# A nanobody against a Leptolyngbya PAS domain-containing protein

The starting design was a 125-residue nanobody that set all three CDR loops, and part of its framework, against a PAS domain-containing protein from an unclassified Leptolyngbya.

Target sequence: MMRIFAFLERDAILQQLIEGVIVTDVKGRITFVNDAASRLHGVAKLDVLPEDYSEMYHLYTEEGHPYPAAELPLSRAVLKDEVVKEARWRIRRSDGTEILVEGNARPVYDEQGRKIAAVLTLRAL

Starting nanobody: QVQLVESGGGVVQPGRSLRLSCAASGSISNILAMGWYRQAPGKQRELVASILLIVDRINYADSVKGRFTISRDNSKNTMYLQMNSLKPEDTAVYYCYALKLYSDGGYGIILADYWGQGTQVTVSS

Computed backbone of the complex, before any changes:
């Protein structure tokens, strides 16, 4: 059985954080979005693949351009095995508000060195 | 499997200090978050302090801010909770908690929680 927070209690530690957390599988499919990340984006869509991140989560560069999906911190972590720290981008939410966020992304490896996931954390600035 | 062993609980007078330790052993790779929960008699378990390890983000419950400090010694795989200026309302069983990310054996992931057995802290006035 795959247990991706669908089974976890509402008091699970990740749901109680003020930091936004998004987790993907090895292909970059979004499998978990905590409450903070959902509030920051105004959406919590699962099963989104890297090519669709920017459109589905409404992501823009600091300069206000649509963020190229392949260059997003989470895309770089899952597809290019990069550790991305303190990256900044904008989120435009459906209610018309826009926020600037700072985030970190990295791949996650098992004990044999195989990539098994990627994690993004973010907070509003 | 992760094993968490707490120590350092006891009976103390108000205004005094205690330091709790949580030693982690076993398969400890890919722990995303660790923290301390407490449960007083007749109350729900509540998060006291946490570390989101991928960014070293520490969070505290409002009731303990300025009095409690969470920390880690990575060389010993041990997390600590320094509890200063203890009050009778801090009386509870304190539990160490860890959240670990696993592969499900395919492309998916599993987030699993682990709990220590708890250590009693009693602040008697």

Nonpolar binder side chains covered the target's helical Ile13 and Leu14 and its strand residues Val23, Ile116 and Val119. CDR1 hydrogen-bonded to target Glu111, and binder Arg57 paired with target Glu19. Numbering runs sequentially along each chain, with no antibody scheme.

Nothing was measured: the structures were predicted, and every outcome reflects how a model rated the interface.

## A33I and I109V

The swaps A33I and I109V brought a predicted gain, and this became the working design. Binder position 33 moved its contact from target Ile13 to Leu14. Val109 kept target Thr31 and exchanged Val23 for Asp25 and Ala117. Either swap could have improved the nonpolar fit.

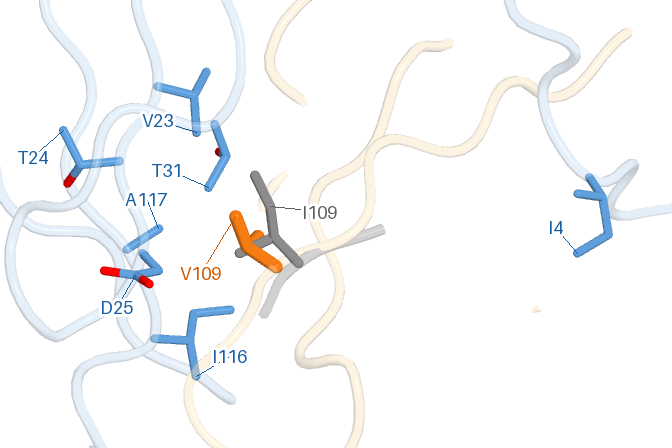
I109V near target Val23, Asp25, Thr31 and Ala117, with the old side chain gray, the new one orange and target residues blue. In every panel, a dashed line is a polar contact in that particular model; the discussion ignores those that don't recur across predictions.

## V109L and D113E

With V109L and D113E, computed binding went down sharply. Leu109 lay against target Ile116 and Ala117, abandoning Asp25 and Thr31, while Glu113 only grazed the target. Binder Tyr107 also lost its backbone hydrogen bond to target Val26, suggesting a disturbed CDR3.

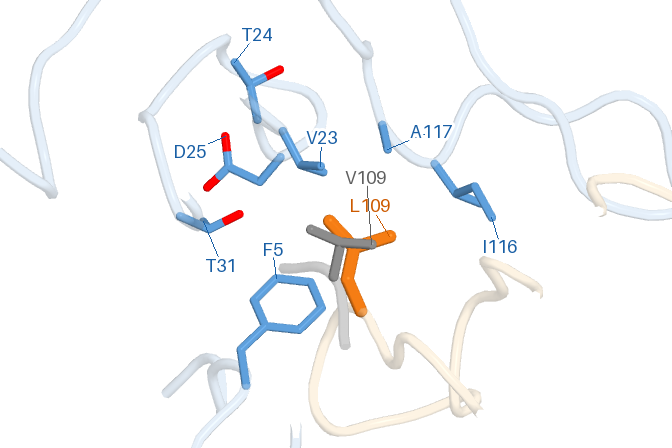
V109L beside target Asp25, Thr31, Ile116 and Ala117.

## L101D

L101D scored about level with the working design and was not kept. The aspartate retained contact with target Val108 and formed a salt bridge to Arg106, but the nanobody shifted, and its Ser27 and Lys100 let go of target Glu111. These changes may have cancelled out.

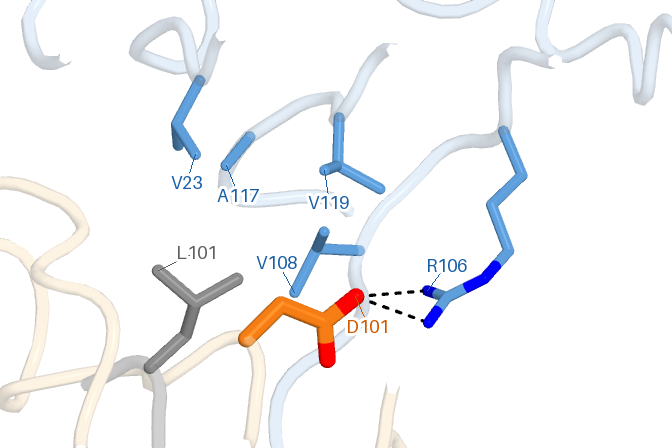
L101D with target Arg106 and Val108.

## N30Y and L52F

Combining N30Y with L52F caused a large predicted loss. Binder Asn30 had hydrogen-bonded to the backbone of target Tyr109, and Leu52 had rested on target Glu19, Val21 and Thr121. Aromatic rings may have been too bulky, but the model could not place this design reliably enough to tell.

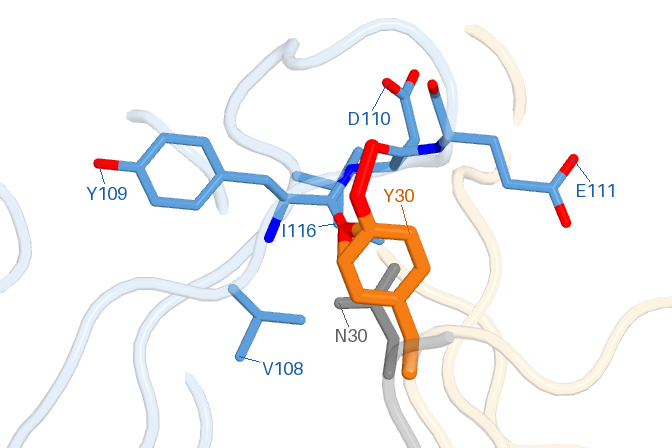
N30Y near target Val108, Tyr109 and Glu111.

## L32S and V55L

The design carrying L32S and V55L scored far below the working design. Binder Leu32 had covered target Val119, and binder Val55 had met target Asn104. No dependable arrangement emerged afterwards, so lost nonpolar cover at 32 and crowding at 55 remained conjectures.

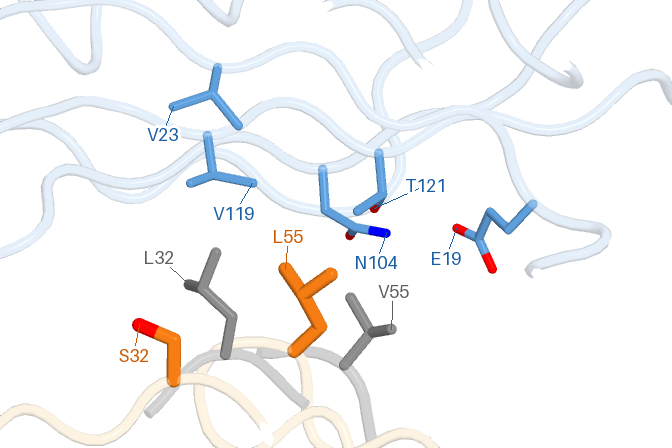
V55L and L32S with target Asn104, Val119 and Thr121.

## L52T and L111D

The modelled interface deteriorated greatly under L52T and L111D, and the nanobody's position became uncertain. Threonine shortened the side chain that had reached target Val21 and Thr121. Aspartate put a charge where binder Leu111 had lain against target Arg10 and Phe32. Either might have removed useful packing.

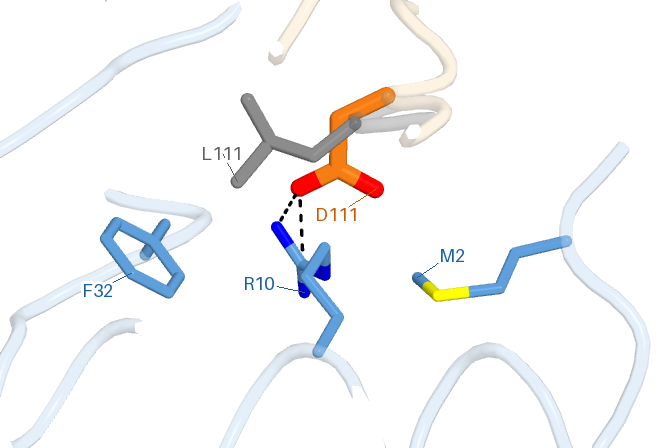
L111D near target Met2, Arg10 and Phe32.

## L111R

Computed binding went up with L111R alone, making this the working design. Arginine preserved the contact with target Phe32 and added a salt bridge to Asp11, despite the like charge of target Arg10 nearby. The pose shifted, and binder Leu99 and Asp113 also engaged target Asp11. Arginine probably suited the site by combining a long nonpolar stem with a positive tip.

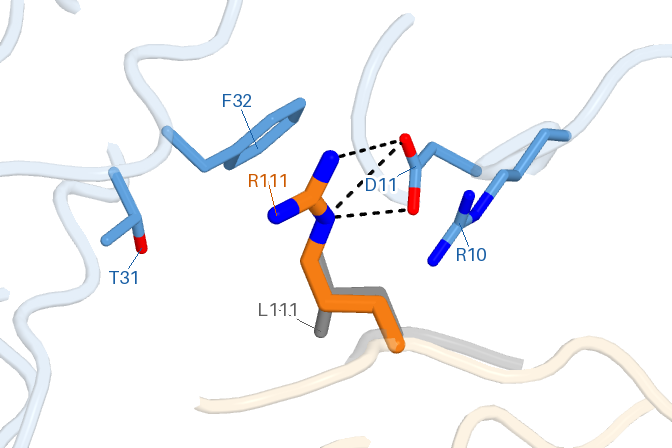
L111R beside target Arg10, Asp11 and Phe32.

## R57Q and D113R

R57Q with D113R gave a predicted loss. Binder Gln57 still touched target Glu19 but could not form the salt bridge. Arg113 gained one with target Asp11, while its hydrogen bond moved from that residue's backbone to Glu9's. The new ion pair may not have repaid what was given up.

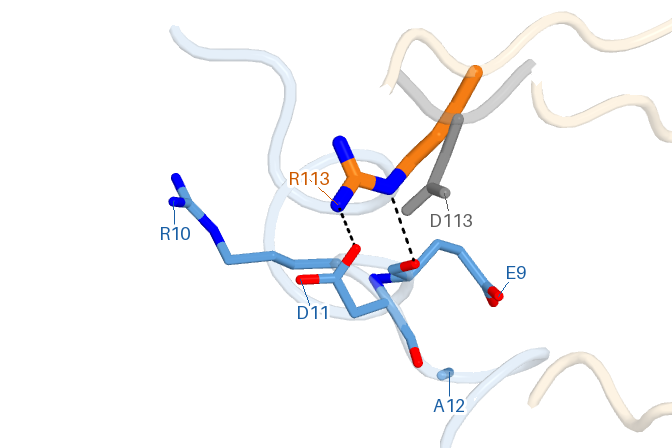
D113R with target Glu9, Arg10 and Asp11.

## V109I

The reversion V109I scored below the working design. Isoleucine regained target Val23 but left Asp25 and Thr31, and binder Leu99's packing and Asp113's hydrogen bond at target Asp11 disappeared. This single swap showed valine was preferred here, perhaps because one extra carbon changed how CDR3 sat.

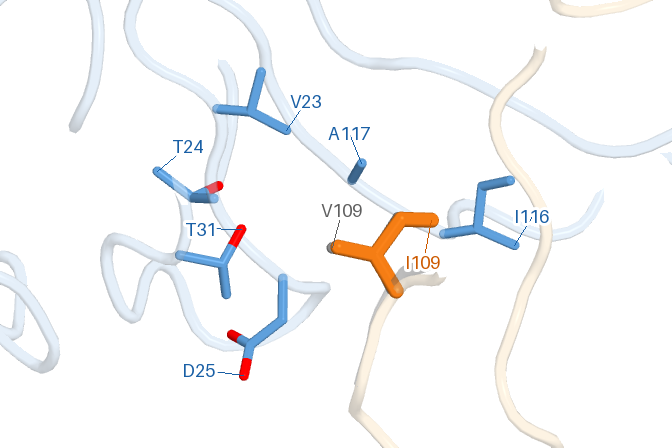
V109I among target Val23, Asp25, Thr31 and Ala117.

## I54V and Y107R

Computed binding fell with I54V and Y107R. The shorter Val54 no longer reached target Val119. Binder Arg107 formed a salt bridge with target Asp25, but approached the positive Arg29 and surrendered tyrosine's packing and backbone hydrogen bond with target Val26. The lost fit plausibly outweighed the added attraction.

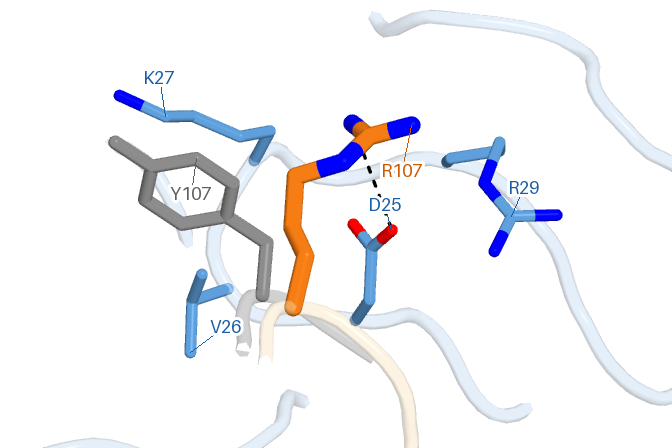
Y107R near target Asp25, Val26, Lys27 and Arg29.

## Y97R and I110P

After Y97R and I110P, the modelled interface deteriorated. Arg97 still met target Ile13, though now with a charge beside that nonpolar residue. Pro110 brushed target Thr31, where isoleucine had made no lasting contact. Binder Tyr107 detached from target Val26, possibly because proline constrained the loop.

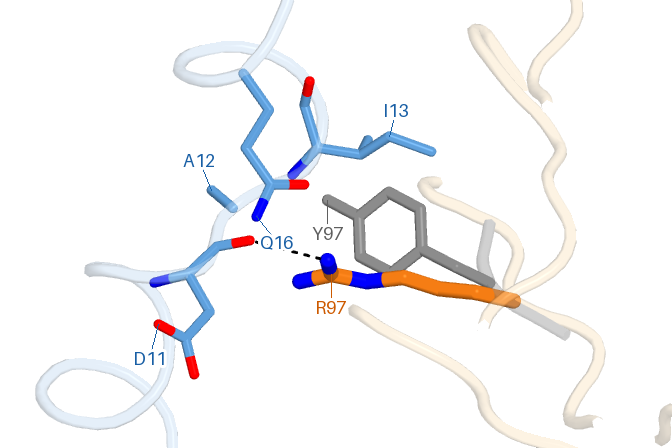
Y97R beside target Asp11, Ile13 and Gln16.

## R57Y and S103L

A large predicted loss followed R57Y and S103L. Tyrosine could not reproduce binder Arg57's salt bridge to target Glu19, and leucine enlarged a residue that had only skimmed target Ile116. The model found no convincing placement, leaving the new contacts unknown.

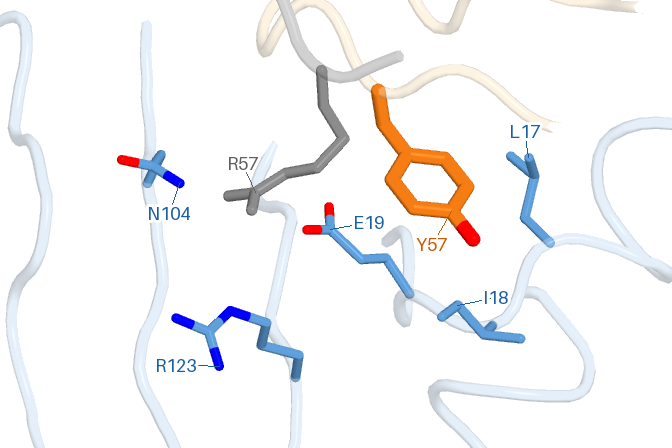
R57Y with target Leu17, Glu19 and Arg123.

## R57N and S103P

R57N and S103P together scored far below the working design. Asn57 reduced the salt bridge with target Glu19 to a hydrogen bond, while Pro103 settled against target Ile116. Binder Val109 also lost target Asp25. Both the missing charge and a stiffer CDR3 were plausible causes.

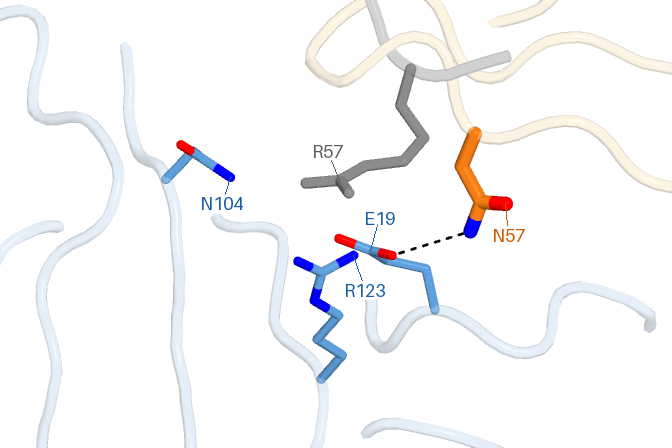
R57N near target Glu19, Asn104 and Arg123.

## L52K and D113L

With L52K and D113L, computed binding dropped steeply, and no trustworthy complex formed in the model. Lysine introduced charge where binder Leu52 had packed against target Glu19 and Thr121. Leucine at 113 could not supply aspartate's hydrogen bond to the backbone of target Asp11. Their separate costs were unresolved.

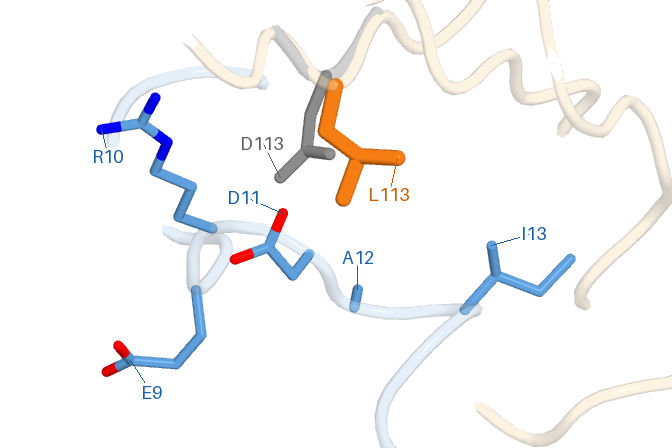
D113L laid onto the working design's pose, near target Arg10 and Asp11.

## I58P and I110G

The modelled interface improved with I58P and I110G, and both were carried forward. Neither position held a steady target contact before or after, so direct contacts did not explain the gain. Elsewhere, binder Asn59 reached target Leu17, Leu101 reached target Val23, and Tyr97 bonded to the backbone of target Arg10, although other contacts lapsed. Proline restricts a backbone and glycine frees it, so the loops may have settled differently.

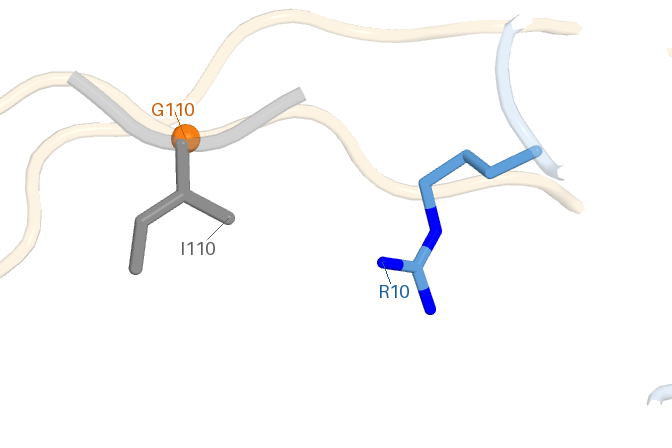
I110G with target Arg10.

## V55A and S103N

V55A and S103N produced a predicted loss. Ala55 only grazed target Asn104, against which valine had packed, while Asn103 kept serine's contact with target Ile116. Binder Leu101 and Tyr107 lost target Val23 and Val26, respectively, suggesting a looser fit.

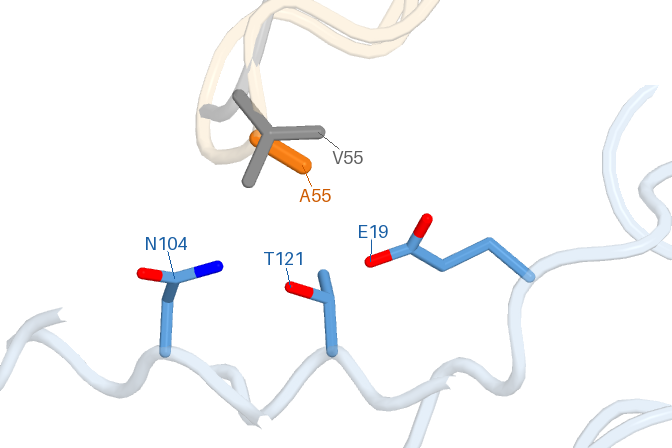
V55A beside target Glu19, Asn104 and Thr121.

## I28D and M34Y

Under I28D and M34Y, the modelled interface deteriorated severely. Binder position 28 lost its backbone hydrogen bond to target Glu111, position 34 lost its faint contact with target Ile13, and the nanobody shifted. Repulsion between the new aspartate and target Glu111, or disturbed packing beneath CDR1, could have been responsible.

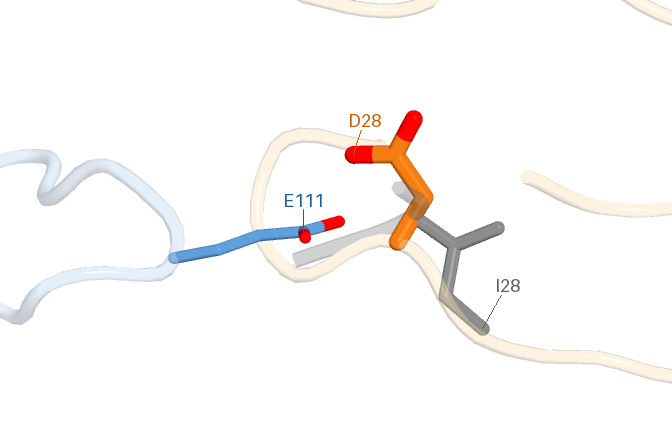
I28D with target Glu111.

## The final design

The best design arose from I58P and I110G and also carried A33I, I109V and L111R. It scored far above the start, with a confidently predicted interface.

Final nanobody: QVQLVESGGGVVQPGRSLRLSCAASGSISNILIMGWYRQAPGKQRELVASILLIVDRPNYADSVKGRFTISRDNSKNTMYLQMNSLKPEDTAVYYCYALKLYSDGGYGVGRADYWGQGTQVTVSS

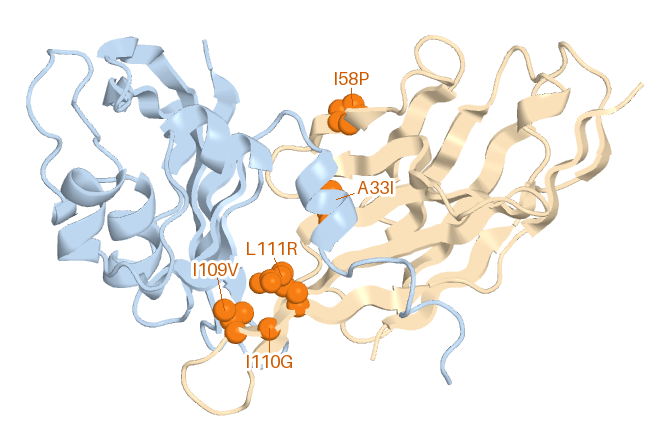
The final complex, with the target pale blue, the binder pale orange and side chains that differ from the start as orange spheres.

## What this target wants from a binder

The predictions favored a nonpolar centre. Binder Leu32, Ile33, Tyr97 and Leu99 covered target Ile13 and Leu14, while Leu52, Ile54 and Val55 lay across the target's strands. In CDR3, valine was preferred to isoleucine at 109, and Tyr107 rested on target Val26 and Lys27. Pro58 and Gly110 helped as a pair, apparently indirectly.

Around that centre, the favored design placed Arg111 against target Asp11 and Phe32, Arg57 against target Glu19, and CDR1 hydrogen bonds on target Glu111.

The predictions argued against replacing binder Leu52, Val55, Arg57 or Asp113, although each was changed only alongside another residue. They also discouraged trading existing contacts for a new salt bridge: those introduced at binder positions 101, 107 and 113 came with no predicted gain, whereas the one at 111, which kept its packing on target Phe32, did.